Designing a nanobody against an ASCH domain-containing protein

The target is an ASCH domain-containing protein from the Terrabacteria group, possibly one domain of a longer chain. The site is a surface of strands and adjoining loops, bordered by helices. The binder is a nanobody of 118 residues, numbered sequentially rather than by an antibody scheme. All structures and outcomes here are computed, and none has been confirmed by experiment.

Target sequence: MFALNFYNELYGDALRKGRKSATIRLGDKSGKYQSGQLVWVTLGQRFGRRYKLFTAILDMVEVKPIRDLTPRDIQRENPEFRTKEEVITLLSRVYDRPISEDSLITIIYFSPVDEYGLDGI

Starting nanobody: QVQLVESGGGLVQAGGSLRLSCVVSGSIEDPNRMGWYRQAPGKQRELVAAITSQNNAIYVDSVKGRFTISKDNAKKTVYLQMNSLKPEDTADYFCNLVEFGGPRRSVWGQGTQVTVSS

In silico complex, binder last:
Amino acid sequence: MFALNFYNELYGDALRKGRKSATIRLGDKSGKYQSGQLVWVTLGQRFGRRYKLFTAILDMVEVKPIRDLTPRDIQRENPEFRTKEEVITLLSRVYDRPISEDSLITIIYFSPVDEYGLDGI
Amino acid sequence: QVQLVESGGGLVQAGGSLRLSCVVSGSIEDPNRMGWYRQAPGKQRELVAAITSQNNAIYVDSVKGRFTISKDNAKKTVYLQMNSLKPEDTADYFCNLVEFGGPRRSVWGQGTQVTVSS
């Protein structure tokens, strides 16, 4: 099973509750991630064991510059974010390199498939 | 308000075919994903097939090569063509819609029974 890995333990609640339902990766990652892939969403630490949180489908995979991020893209990456500058700041820190609105990213939307969290409203 | 109505279930002999339809009434928000789940007596509901907003289909291993999911956006309908049916395909089949355009929302149909006799 292919995995979508997360390393920030603070994401756990947001991932489980669907408040974080997208992840932004630097560069064109459309060769690795495609819509329709089944993945394990995992969380763990560099020196610890990893856990499967749930199984998900990659619902949408889009490659675009940061300037084309929508407010929804930003909120779904991190529910505490409001601006593209927060995304730029995050990516600069994560990848240890300068990031601008022209930088190409891949945004990956995902949702659980194996869960009673899909039970209707 | 969105509602899903399944049809096309029934009794069929092993080796036979059925086509399930799921019609969506109301407004569908983009992006979204539609799919089919099934639940046999005493078992948990499981994914069978799904189709993403980018038109990519996914299938669980037990149905690959036998089942085909498709959709018609103009008719707001998703289909499950089930070929080479086996008794173990006997289940209640449920249509599912997941919308991502606003707060994430999951909607289910009431189900349609498929019974495959040997």

The nanobody initially lies across the target's Ser35, Ile57, Asp59 and Ser111, using its binding loops (CDR1, CDR2 and CDR3) and some framework. Each mutant is built from the best design so far, the working design, and compared with it.

What happens with leucine in place of Asn56, a CDR2 residue hydrogen-bonded to the side chain and backbone of the target's Ser35? The mutant is a poorer predicted binder. Leucine rests against Ser35 and Gly36, but its hydrocarbon side chain cannot form those bonds. The binder's Thr52 also loses its bond to Ser35, so a weakened polar network is the likely cost.

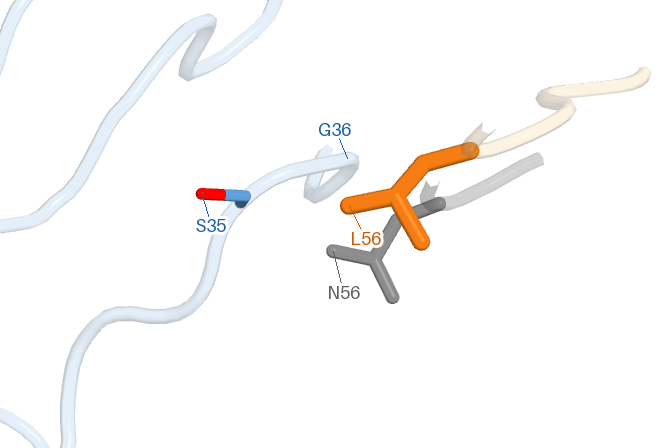
Leucine in place of Asn56 beside the target's Ser35 and Gly36, with the old side chain gray, the new one orange and target residues blue. The close-ups each come from a single predicted structure, whose polar contacts are dashed; the text follows the consensus of the predictions, so the two can differ.

How about tryptophan in place of Phe100, which sits in CDR3 against the target's Asp59 and Ser111, its backbone bonded to Arg76? The modelled interface improves, and this becomes the working design. The nanobody shifts, and tryptophan lies against the target's Arg16, Lys17, Gly18, Ser21, Ser111 and Pro112. The larger ring probably helps by covering more surface.

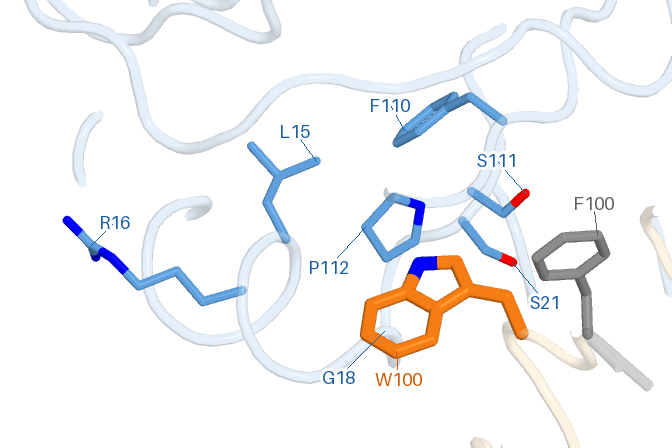
Tryptophan in place of Phe100 near the target's Arg16, Gly18 and Pro112, with the old binder overlaid on the new pose.

Would arginine serve in place of Asn56, which still hydrogen-bonds to the target's Ser35? The modelled interface deteriorates sharply. Arginine only grazes Ser35 and Met60, the binder moves, and its Asn32 loses hold of the target's Asp59. The long side chain seems to fit poorly in this arrangement.

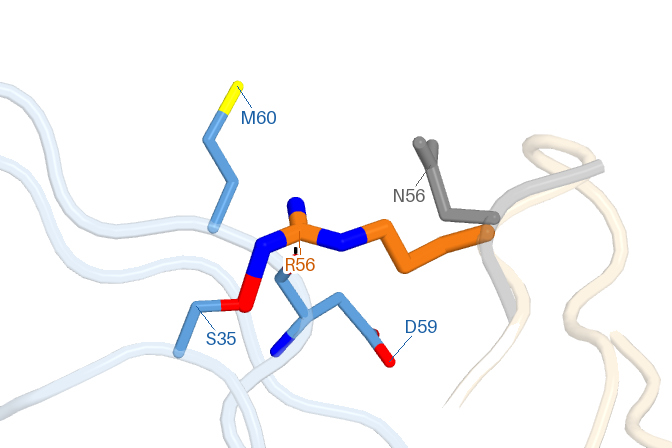
Arginine in place of Asn56 near the target's Ser35 and Met60, with the old binder overlaid on the new pose.

Does valine in place of Ile58 matter, given that this CDR2 residue touches the target's Gly36, Ile57 and Ile121? Predicted binding is about the same, and isoleucine stays. Valine keeps Gly36 and Ile57. As the pose shifts, the binder's Arg33 loses its salt bridge to Asp59 while the framework gains contact with the target's Val113, perhaps an even trade.

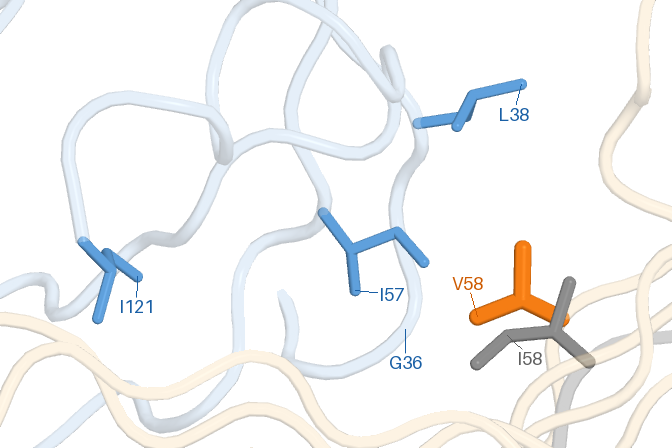
Valine in place of Ile58 near the target's Gly36, Ile57 and Ile121.

What comes of combining alanine in place of Asn32, arginine in place of Asn56 and glycine in place of Pro103? The asparagines hydrogen-bond to the target's Asp59 and Ser35 respectively, while the CDR3 proline has no steady partner. The result is a better predicted binder, and all three mutations carry forward. In a shifted pose, alanine touches Asp59, arginine rests on Ser35, and glycine forms a backbone hydrogen bond with the target's Gly18. Glycine offers a backbone NH that proline lacks, which may help, though no mutation can be credited separately. Arg56, costly alone, is accommodated in this company.

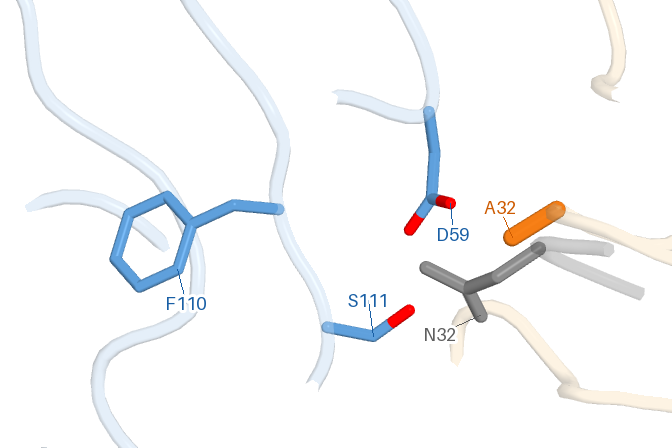
Alanine in place of Asn32 near the target's Asp59 and Ser111.

Does valine in place of Ile58 act differently now that the isoleucine meets the target's Gly36, Leu38 and Ile57? Again the modelled interface holds level, and the mutation is left out. Valine reaches the same residues, suggesting that this greasy patch accepts either branched side chain.

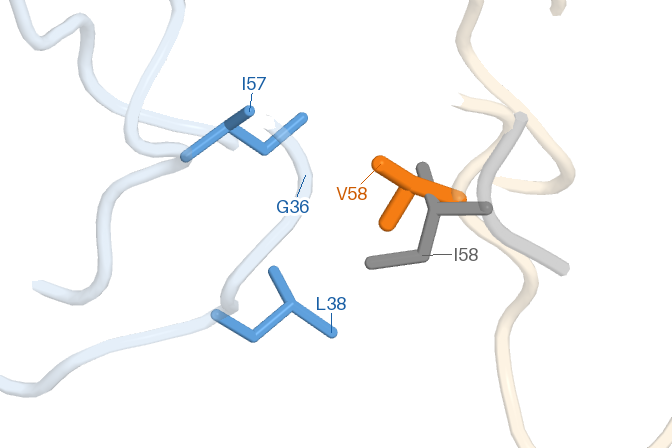
Valine in place of Ile58 beside the target's Gly36, Leu38 and Ile57.

And threonine in place of the binder's Ala57, a CDR2 residue with no steady target contact? The prediction hardly changes, so alanine remains. Threonine finds no partner either, which probably explains the indifference.

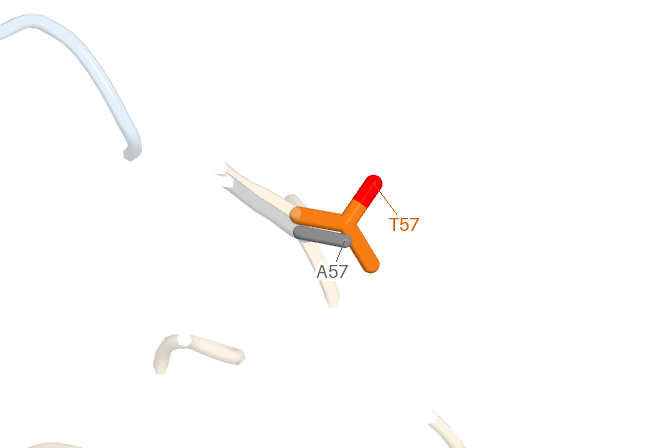
Threonine in place of Ala57, with no target residue close enough to draw.

What follows from arginine in place of Ala50, with lysine in place of both Gly101 and Arg104? Ala50 brushes the target's Ile57 and Gly101 its Arg76, while Arg104 in CDR3 hydrogen-bonds to the backbone from Leu15 to Lys17. This is a far poorer predicted binder, with no reliable placement on the target. Crowding at the formerly small positions or loss of arginine's bonds could be responsible.

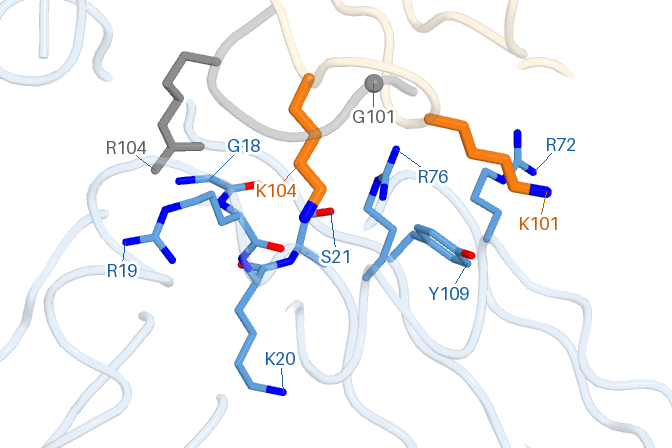
Lysines in place of Arg104 and Gly101, overlaid on the earlier pose near the target's Gly18, Arg19 and Arg76.

What about glutamate in place of Met34, threonine in place of Ala57 and valine in place of Ile58? Only Ile58 has steady contacts, with the target's Gly36, Leu38 and Ile57. The modelled interface improves, and the working design takes all three. Valine keeps those partners and the others gain none, so contacts do not explain the result. The threonine and valine were each neutral alone, which points to Glu34 or to a joint effect.

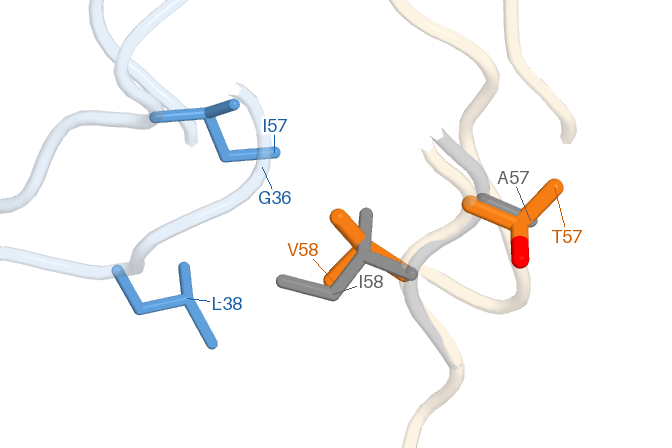
Valine in place of Ile58 and threonine in place of Ala57, near the target's Gly36, Leu38 and Ile57.

Is there room for valine in place of Ala32, which rests against the target's Asp59 from CDR1? A poorer predicted binder results. Valine still touches Asp59, so the cause is unclear, but extra nonpolar bulk may sit badly beside a charged group.

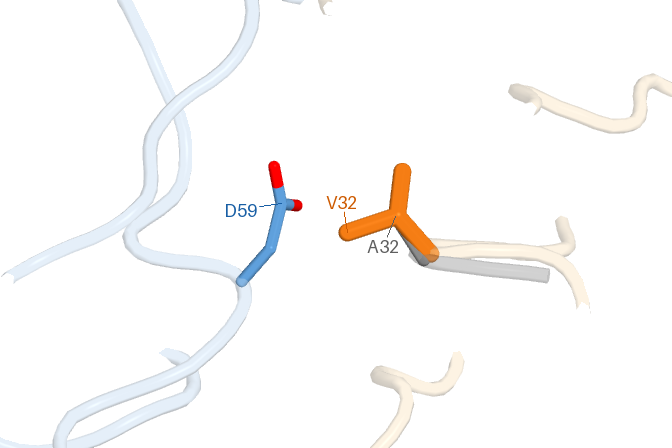
Valine in place of Ala32 beside the target's Asp59.

How does the binder fare with glutamine in place of Arg33, serine in place of Gly103 and lysine in place of Arg104? Arg33 in CDR1 forms a salt bridge with the target's Asp59 and hydrogen-bonds to Ser111 and the Pro112 backbone. Gly103 skims the target's Lys17 to Arg19, and Arg104 bonds to its Arg16 backbone. The modelled interface deteriorates badly, leaving no dependable pose. Neutral glutamine cannot form the salt bridge, one plausible cause among the three changes.

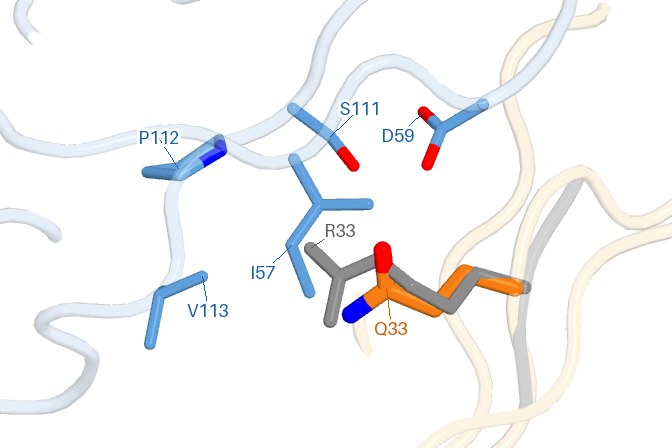
Glutamine in place of Arg33, overlaid on the earlier pose near the target's Asp59, Ser111 and Pro112.

What if the mutant has glutamate in place of Arg33, lysine in place of Gln54 and tyrosine in place of Arg104? Both arginines hold the partners just described, and Gln54 in CDR2 touches the target's Ser35 and Met60 and bonds to its Val61 backbone. It is a much poorer predicted binder and settles into no clear position. Glutamate would face the like charge of Asp59, although the other mutations may share the blame.

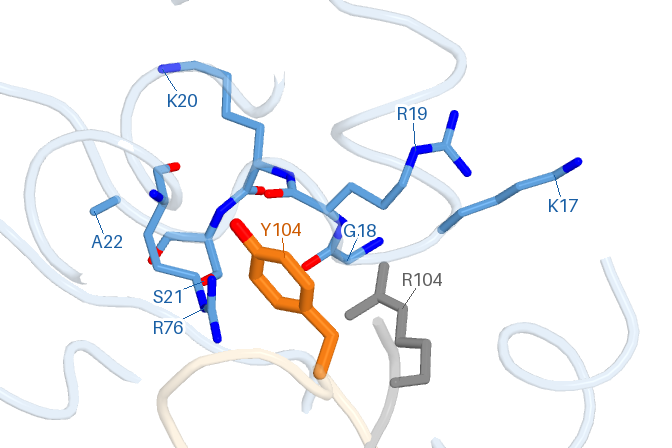
Tyrosine in place of Arg104, overlaid on the earlier pose near the target's Lys17, Gly18 and Arg19.

What about valine in place of Gln54, aspartate in place of Gly103 and tyrosine in place of Arg104, at the contacts with the target's Val61 and its Arg16 to Arg19 stretch? The modelled interface deteriorates greatly. Aspartate gains a salt bridge with the target's Arg19, and tyrosine lies on Gly18 and Pro112, but the bonds to the Val61 and Arg16 backbones vanish. The new charge pair apparently cannot make up for the losses.

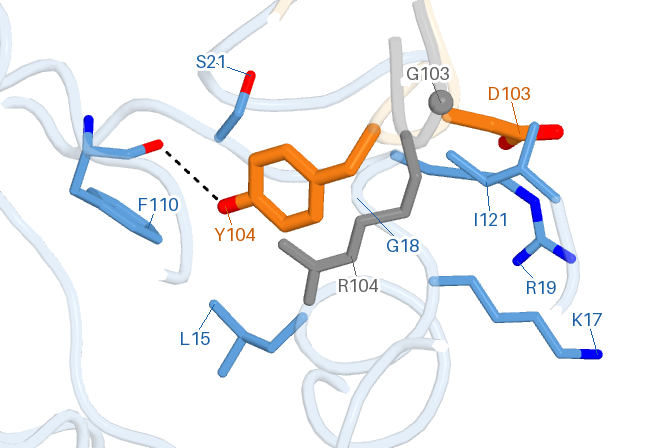
Tyrosine in place of Arg104 and aspartate in place of Gly103, near the target's Lys17, Gly18 and Arg19.

Where do asparagine in place of Arg33, proline in place of Ser53 and serine in place of Gly101 lead? Arg33 pairs with the target's Asp59, Ser53 in CDR2 bonds to that residue's backbone, and Gly101 brushes Arg76. They yield a far poorer predicted binder, whose position is uncertain. Asparagine is short and uncharged and proline donates no hydrogen bond, so both links to Asp59 are probably lost.

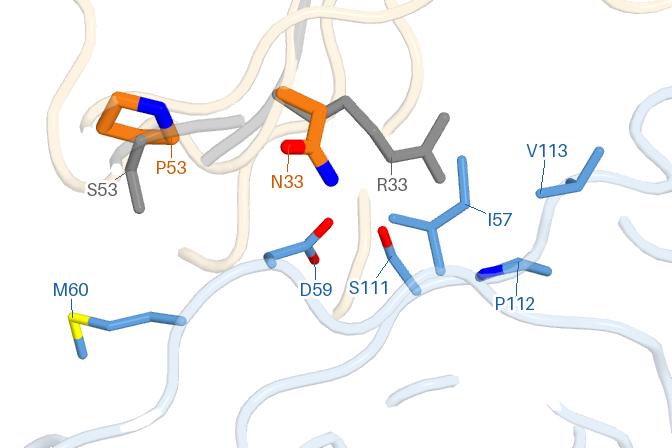
Asparagine in place of Arg33 and proline in place of Ser53, overlaid on the earlier pose near the target's Asp59 and Ser111.

What does leucine do in place of Val98, a CDR3 residue just within reach of the target's Ser111? The modelled interface deteriorates. Leucine reaches the target's Leu118, but the binder's Glu29 loses its salt bridge to Arg72, and Arg33 its bond to the Ser111 backbone. The added bulk may nudge CDR1 out of place.

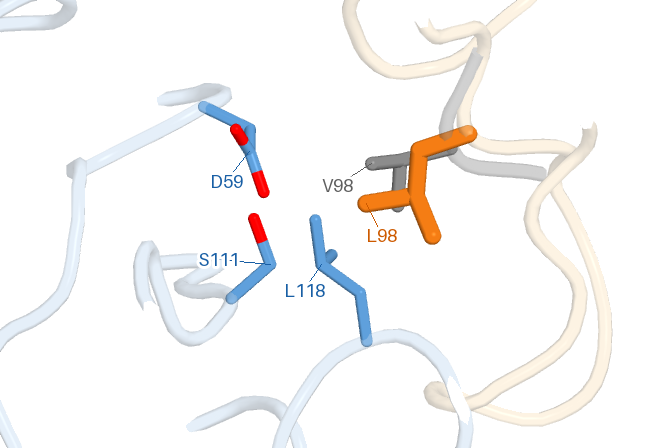
Leucine in place of Val98 near the target's Ser111 and Leu118.

How do aspartate in place of Ala50, methionine in place of Trp100 and histidine in place of Gly103 combine? Trp100 now lies against the target's Met60, Arg72 and Tyr109, while Ala50 and Gly103 make only glancing contact. The mutant is a much poorer predicted binder. Methionine loses Met60, histidine finds no steady partner, and aspartate presses on the target's Ile57. Both the missing ring and a charge against a nonpolar residue could hurt.

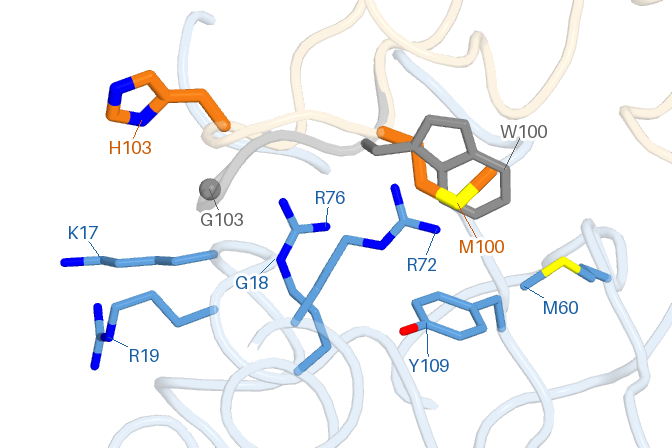
Methionine in place of Trp100 and histidine in place of Gly103, near the target's Arg19, Met60, Arg72 and Tyr109.

What happens with asparagine in place of Ala32, glycine in place of Asn55 and glutamine in place of Arg105, of which only Ala32 steadily touches the target, at Asp59? The modelled interface deteriorates. None of the new residues holds a contact, and the binder's Trp100 slips off Met60 and Arg72, hinting that the loops rearrange.

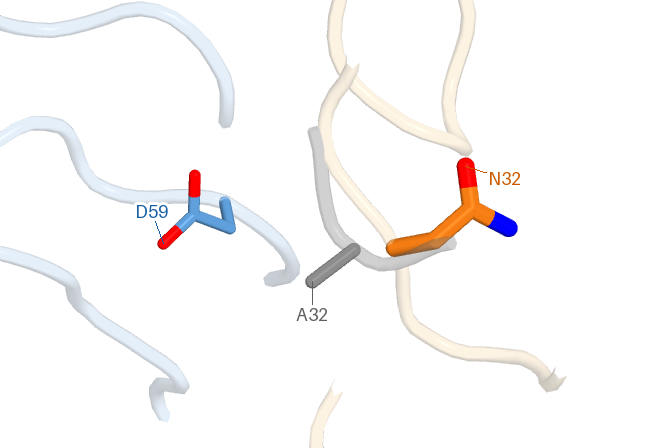
Asparagine in place of Ala32 near the target's Asp59.

What of isoleucine in place of Arg33, tyrosine in place of Val58 and leucine in place of Gly101? The old residues respectively pair with the target's Asp59, cover its Leu38 patch and graze its Arg76. This mutant is a far poorer predicted binder, and no trustworthy pose emerges. Isoleucine offers Asp59 no charge, and the other two may be too bulky.

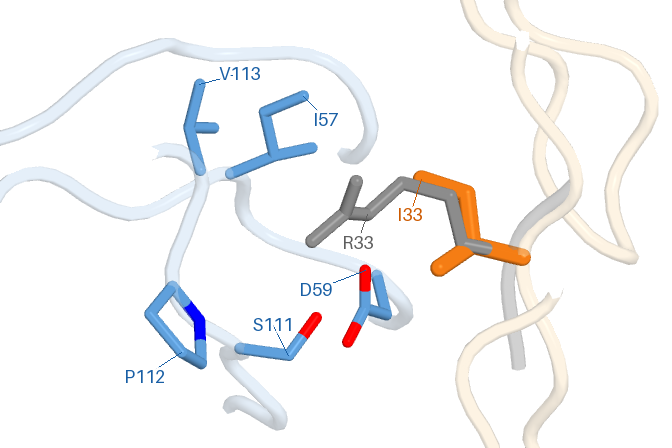
Isoleucine in place of Arg33, overlaid on the earlier pose near the target's Ile57, Asp59 and Ser111.

The best design overall therefore carries Ala32, Glu34, Arg56, Thr57, Val58, Trp100 and Gly103. It is a far better predicted binder than the start, and its interface is modelled with confidence.

Final nanobody: QVQLVESGGGLVQAGGSLRLSCVVSGSIEDPAREGWYRQAPGKQRELVAAITSQNRTVYVDSVKGRFTISKDNAKKTVYLQMNSLKPEDTADYFCNLVEWGGGRRSVWGQGTQVTVSS

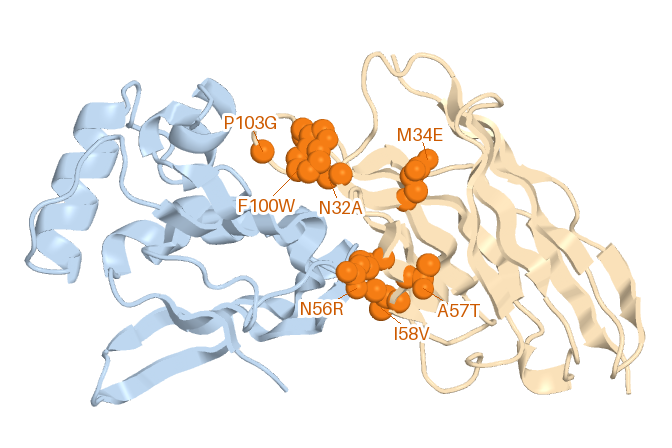
The final complex, with the target pale blue, the binder pale orange and side chains that differ from the start as orange spheres.

The predictions favor a binder centered on Arg33, whose long, positive side chain joins the target's Asp59, Ser111 and Pro112. They also favor Arg104 against the target's Arg16 backbone. Every mutant lacking either arginine fares far worse, though always with other mutations present. Position 100 prefers tryptophan's broad ring, finally seated on the target's Met60, Arg72 and Tyr109. Position 58 accepts valine or isoleucine over the target's Leu38 and Ile57, while polar Thr52, Ser53 and Gln54 supply hydrogen bonds to its Ser35, Asp59 and Val61. Position 56 depends on its surroundings.

The predictions argue against enlarging Ala32 or Val98 and, less certainly, Ala50, Gly101 or Gly103. They also discourage giving up established hydrogen bonds and salt bridges for a new contact elsewhere.